The binder covered a patch on a RimI-like acetylase from Georgenia, made up of an exposed strand at the start of the chain, the face of a neighbouring helix and some adjoining loops. Small nonpolar side chains lay in the middle of this surface, with arginines around its rim.

Target sequence: MVVAATEADWQEYRDVRLRALAESPAAFGSTLQRERAFDDAVWRERAGSGRTLLARLRGAPVGLVTTIEEEGRPDERQIVSMWVDPAVRRSGVGRALVLAALRAVRAQGVRRATLFVADGNEAAARFYERLGFTSTGERQPLPSDPGRGEERYAIDV

Starting sequence of the 90-residue minibinder: GLDELLEKFLDVASEYDPDAYEELKKLAEEIVKEMKKEGIPVSEEFIKKMKEAIELVKEGKNPDYKFAVIVYEENGKQIIEMEIFNRDED

All structures and binding outcomes here were computed, and none was measured. In the starting model, the binder's first strand paired with the target's, with Val69 and Val71 making backbone hydrogen bonds to target Val2. The binder's first helix covered target Met1, while its sheet lay across the target helix that includes Ala96, Ala100 and Arg103. Each trial made one replacement in the incumbent, the best design up to that point.

## Trial 1: F85M

Phe85, on the binder's second strand, packed against target Arg95, Ala96 and Leu99. If F85M were made, binding would be expected to remain about the same, so the incumbent stayed. Methionine touched target Gly92 and Arg95 but left Ala96 and Leu99, while binder Glu89 came to rest against target Arg130. A flexible nonpolar chain apparently made an even trade for the ring.

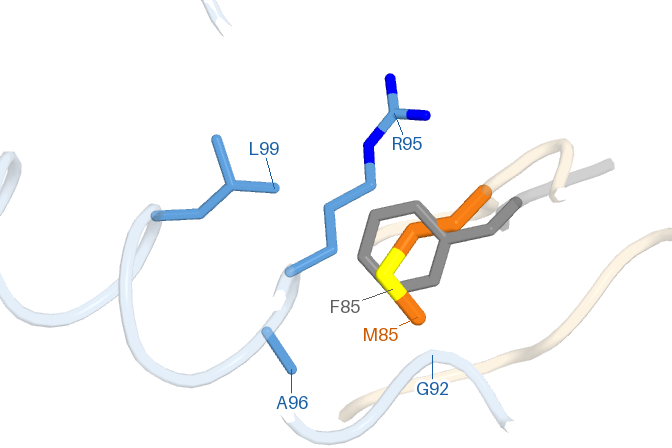
F85M beside target Gly92, Arg95, Ala96 and Leu99, with the old side chain gray, the new one orange and target residues blue, as in all the close-ups. In every panel, a dashed line is a polar contact in that particular model; a bond that most other predictions lack is treated as absent in the text.

## Trial 2: E73D

Glu73, on the binder's first strand, only grazed target Ala107. With E73D, the binder was predicted to bind the target less avidly, and the replacement was dropped. No reliable pose emerged, so the contacts could not explain the loss. Aspartate keeps the charge but is generally less comfortable in a strand, which may have unsettled the edge that paired with the target.

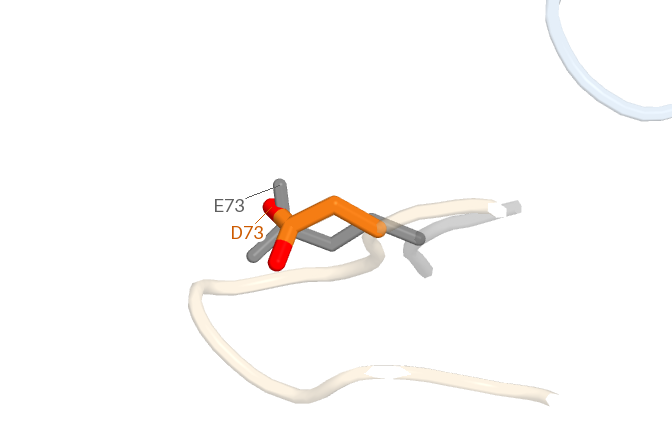
E73D, with no target residue close enough to be drawn.

## Trial 3: E81M

Glu81, on the binder's second strand, formed a salt bridge with target Arg103. The E81M variant showed predicted binding on par with the incumbent, which was retained. Methionine packed against the arginine, and binder Glu45 formed a new salt bridge to it. With binder Glu83 also nearby, Arg103 seemed to have enough acidic partners to spare this one.

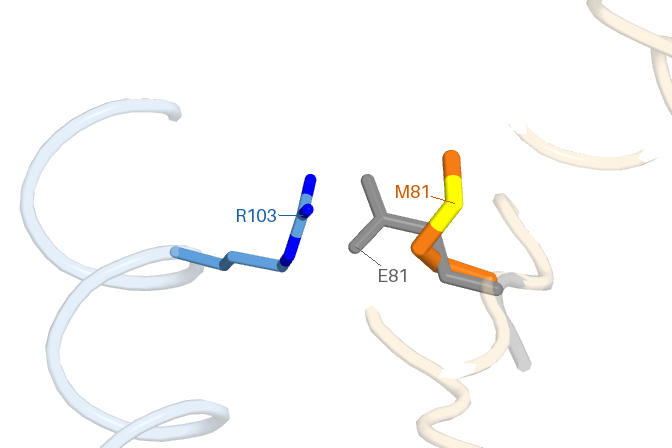
E81M next to target Arg103.

## Trial 4: A68F

Ala68, on the binder's first strand, made only glancing contact with target Ala96. If A68F were made, binding would be expected to improve, and this variant became the incumbent. The ring packed against target Gly92, Val93 and Ala96. Elsewhere, binder Glu83 added packing on target Arg103, and binder Val71 lost its contact with target Met1. Glycine and alanine leave a helix surface open, and the broad ring likely covered space that a methyl group had left empty.

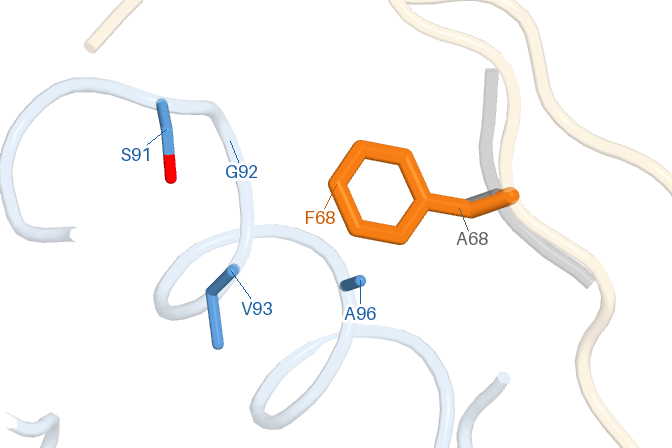
A68F among target Ser91, Gly92, Val93 and Ala96.

## Trial 5: E89D

Glu89, in the binder's tail, both leaned on target Arg95 and formed a salt bridge with it. With E89D, the binder was predicted to bind much as before, so glutamate stayed. The shorter aspartate kept the salt bridge and gave up the packing. This suggested that the charge pairing mattered more than the length of the chain carrying it.

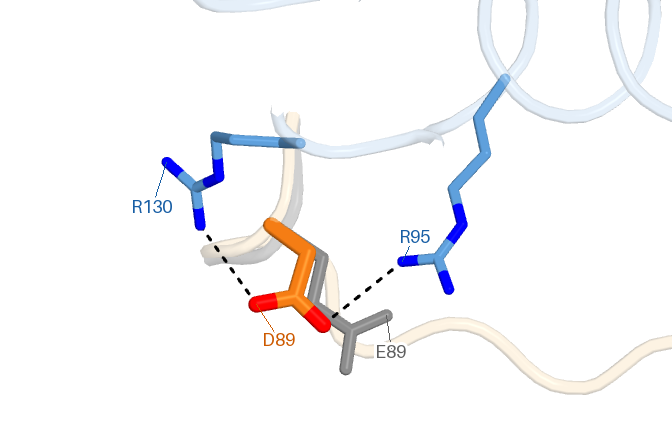
E89D with target Arg95 and Arg130.

## Trial 6: D19K

Asp19, in the binder's second helix, had no lasting contact with the target. The D19K variant was expected to bind about as well as the incumbent, and it was not adopted. Lysine also stayed clear of the target, although binder Asp90 stopped packing against target Gly92. The charge reversal was probably too far from the interface to matter.

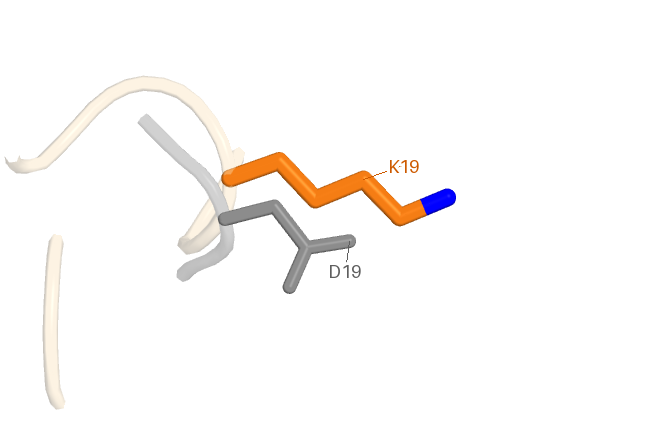
D19K, with no target residue within drawing range.

## Trial 7: F68I

Binder Phe68 lay over target Gly92, Val93 and Ala96. If F68I were made, binding would be expected to suffer, so phenylalanine was kept. The variant could not be placed on the target with confidence, leaving no new contacts to inspect. Isoleucine is nonpolar and suits strands, but it branches close to the backbone and may have been unable to reproduce the ring's reach and flat face.

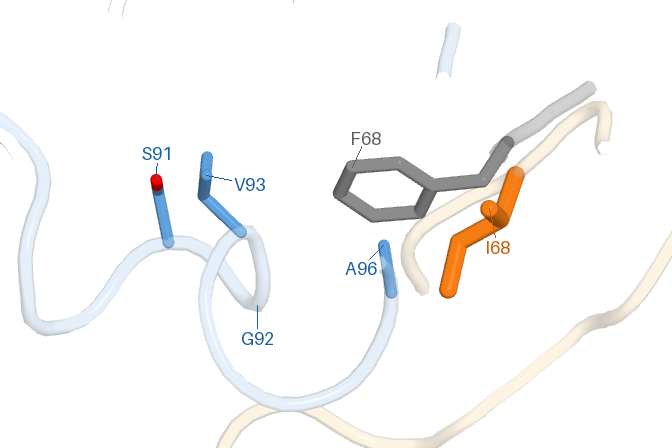
F68I near target Ser91, Gly92, Val93 and Ala96.

## Trial 8: D90L

Asp90, the binder's last residue, packed against target Arg90 and Gly92 and hydrogen-bonded to the backbone of target Ser91 and Gly92. With D90L, the binder was predicted to bind more avidly, and the variant took over as incumbent. Leucine gave up those hydrogen bonds and packed on Ser91 and Gly92, while binder Glu83 gained contact with target Leu99. Burying a charge means stripping away its water, so a nonpolar side chain may have settled against this loop at lower cost.

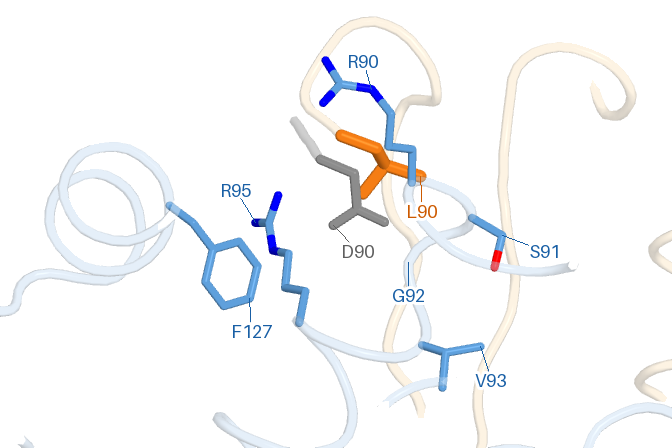
D90L amid target Arg90, Ser91, Gly92, Val93, Arg95 and Phe127.

## Trial 9: I70H

Ile70, on the binder's first strand, packed against target Ala100. The I70H variant was predicted to show much weaker binding than the incumbent, and it was discarded. The prediction offered no trustworthy pose. Position 70 sat between the valines that paired with the target's strand, and a polar ring probably fitted poorly against the nonpolar helix face there.

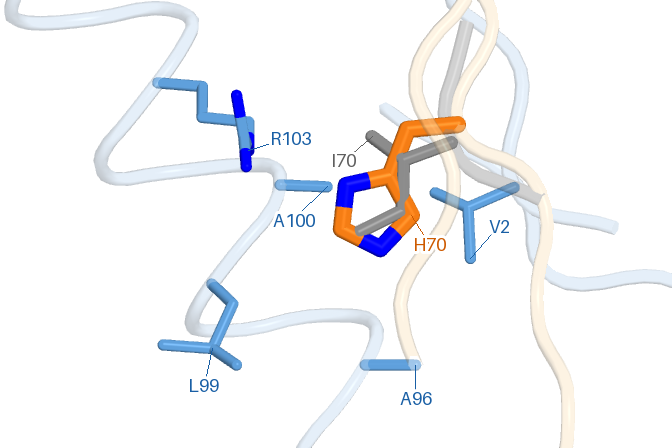
I70H with target Val2, Ala96, Leu99, Ala100 and Arg103.

## Trial 10: P18E

Pro18, in a binder loop just before the second helix, made no persistent contact with the target. If P18E were made, binding would be expected to strengthen, and the replacement was carried forward. Glutamate made no persistent contact either, so the interface did not account for the gain. An effect on the binder's own fold, or on its overall charge opposite an arginine-rich surface, was possible but unproven.

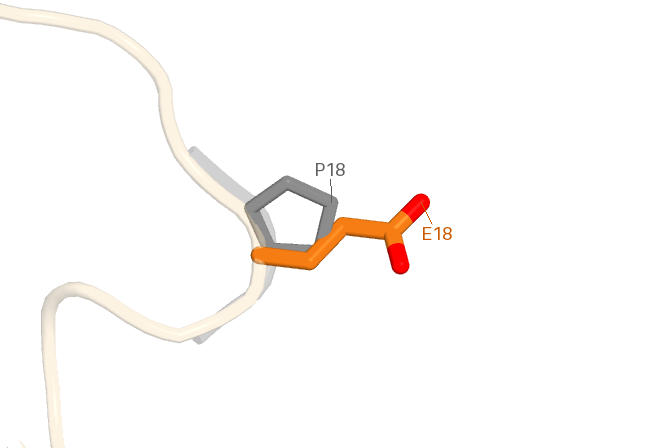
P18E, with no target residue near enough to appear.

## Trial 11: E74P

Glu74, on the binder's first strand, rested against target Ala107. With E74P, the binder was predicted to hold the target less tightly, so the incumbent stood. Proline still touched Ala107, but binder Tyr72 no longer did. Proline restricts the backbone and lacks an amide hydrogen, so it may have bent the strand enough to shift the tyrosine.

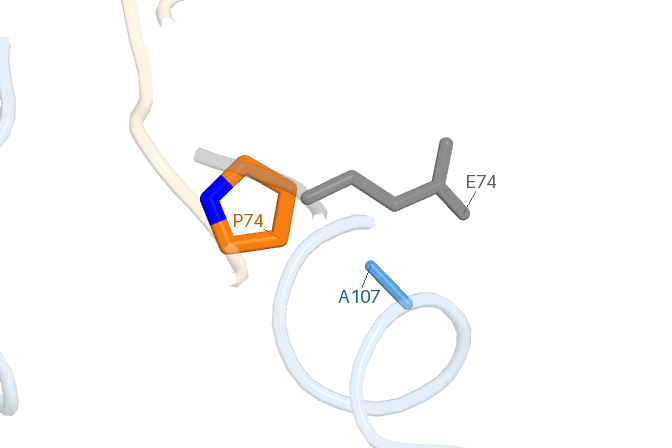
E74P beside target Ala107.

## Trial 12: L90D

Binder Leu90 packed against target Gly92, and L90D restored the starting residue. This variant was expected to show weaker binding than the incumbent, so leucine remained. Aspartate packed on target Arg90 and Gly92, without its earlier hydrogen bonds. Binder Asp11 lost its salt bridge to target Arg58, and binder Lys66 lost contact with target Ser91. The result agreed with trial 8 and again suggested that a nonpolar residue suited this spot.

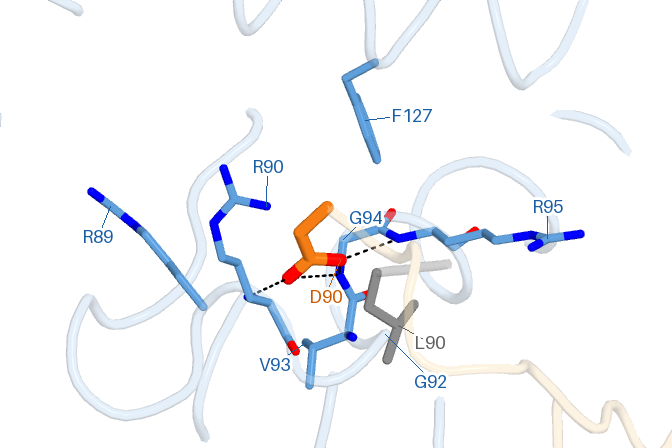
L90D, with the old binder laid onto the new pose, near target Arg89, Arg90, Gly92, Val93, Gly94, Arg95 and Phe127.

## Trial 13: K66A

Lys66, on the binder's first strand, packed against target Ser91. If K66A were made, binding would be expected to improve, and the variant became the incumbent. Alanine scarcely reached Ser91, so added contact was not the explanation. Removing a long, positively charged chain near a loop flanked by target Arg90 and Arg95 may have eased repulsion or crowding.

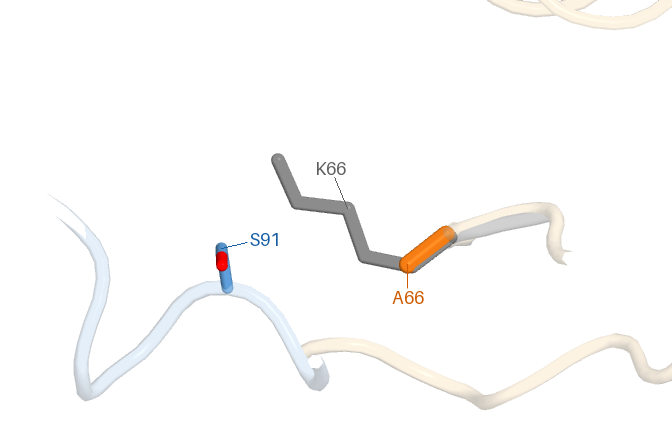
K66A next to target Ser91.

## Trial 14: S14D

Ser14, in the binder's first helix, had no consistent contact with the target. With S14D, the binder was predicted to bind about as avidly as before, and serine was retained. Aspartate formed a salt bridge with target Arg58, and binder Leu90 added packing on target Arg90 and Ser91. Arg58 already had a partner in binder Asp11, and another ion pair at the exposed rim probably offered little over contact with water.

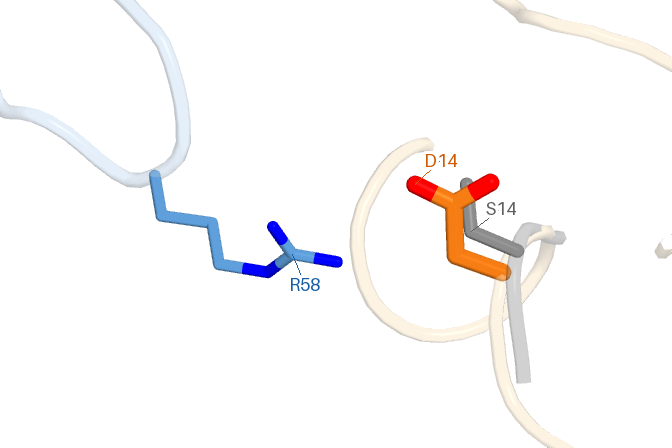
S14D with target Arg58.

## Trial 15: F68V

By this point, binder Phe68 covered target Ser91, Gly92, Val93 and Ala96. The F68V variant was predicted to bind far more weakly than the incumbent, and it was set aside. Valine reached only Ala96. Binder Ile70 gained contact with target Leu99, but binder Val71 lost a backbone hydrogen bond that the incumbent made to target Ala4. As with isoleucine, a branched side chain seemed a poor substitute for the ring, and the effect apparently spread to the strand pairing.

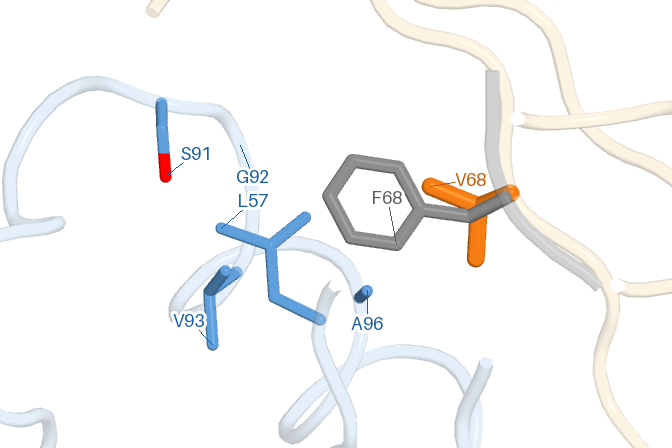
F68V near target Leu57, Ser91, Gly92, Val93 and Ala96.

## Trial 16: L90K

Binder Leu90 lay against target Gly92 and Arg95. If L90K were made, binding would be expected to suffer severely, so leucine was kept. Lysine left both residues and merely brushed target Arg130, and the backbone hydrogen bond from binder Val71 to target Ala4 disappeared. Neither charge had matched leucine here, and a positive one was likely also repelled by the surrounding arginines.

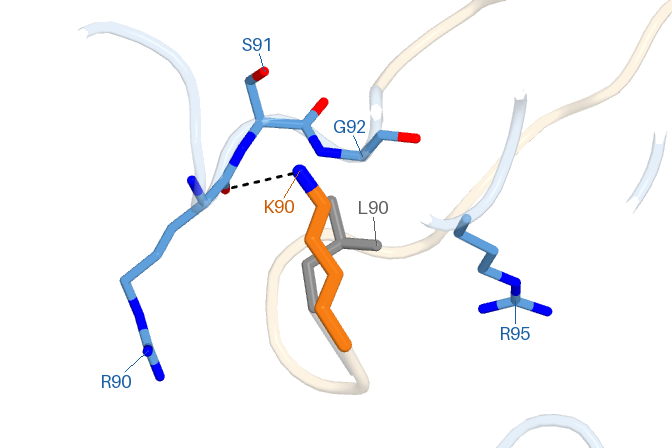
L90K with target Arg90, Ser91, Gly92 and Arg95.

## What the predictions favored

The best design carried P18E/K66A/A68F/D90L. It had a confidently modelled interface and was predicted to bind far better than the starting design.

Final sequence: GLDELLEKFLDVASEYDEDAYEELKKLAEEIVKEMKKEGIPVSEEFIKKMKEAIELVKEGKNPDYAFFVIVYEENGKQIIEMEIFNRDEL

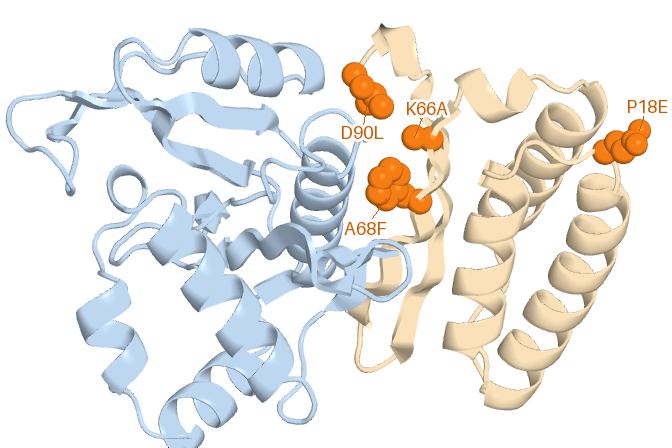
The whole final complex, with the target pale blue, the binder pale orange and the side chains that differ from the start as orange spheres.

The predictions favored a binder that extended the target's sheet, with Val69 and Val71 pairing along target Val2 and Ala4, and Leu6 and Glu7 covering target Met1. Against the target helix, they favored nonpolar side chains of the right shape: an aromatic ring at binder position 68 over target Ser91, Gly92, Val93 and Ala96, isoleucine at 70 on target Ala100, and leucine at 90 against target Gly92 and Arg95. Phenylalanine and methionine served about equally at 85.

At the rim, binder Asp11 paired with target Arg58, Glu81 and Glu83 with target Arg103, and Glu89 with target Arg95, although adding or removing a single salt bridge made little predicted difference. Alanine was preferred to lysine at binder position 66, and glutamate to proline at 18, the latter for no visible reason. The choices to avoid, by these predictions, were valine or isoleucine at 68, histidine at 70, aspartate at 73 or proline at 74 in the pairing strand, and a charged side chain at 90, especially lysine.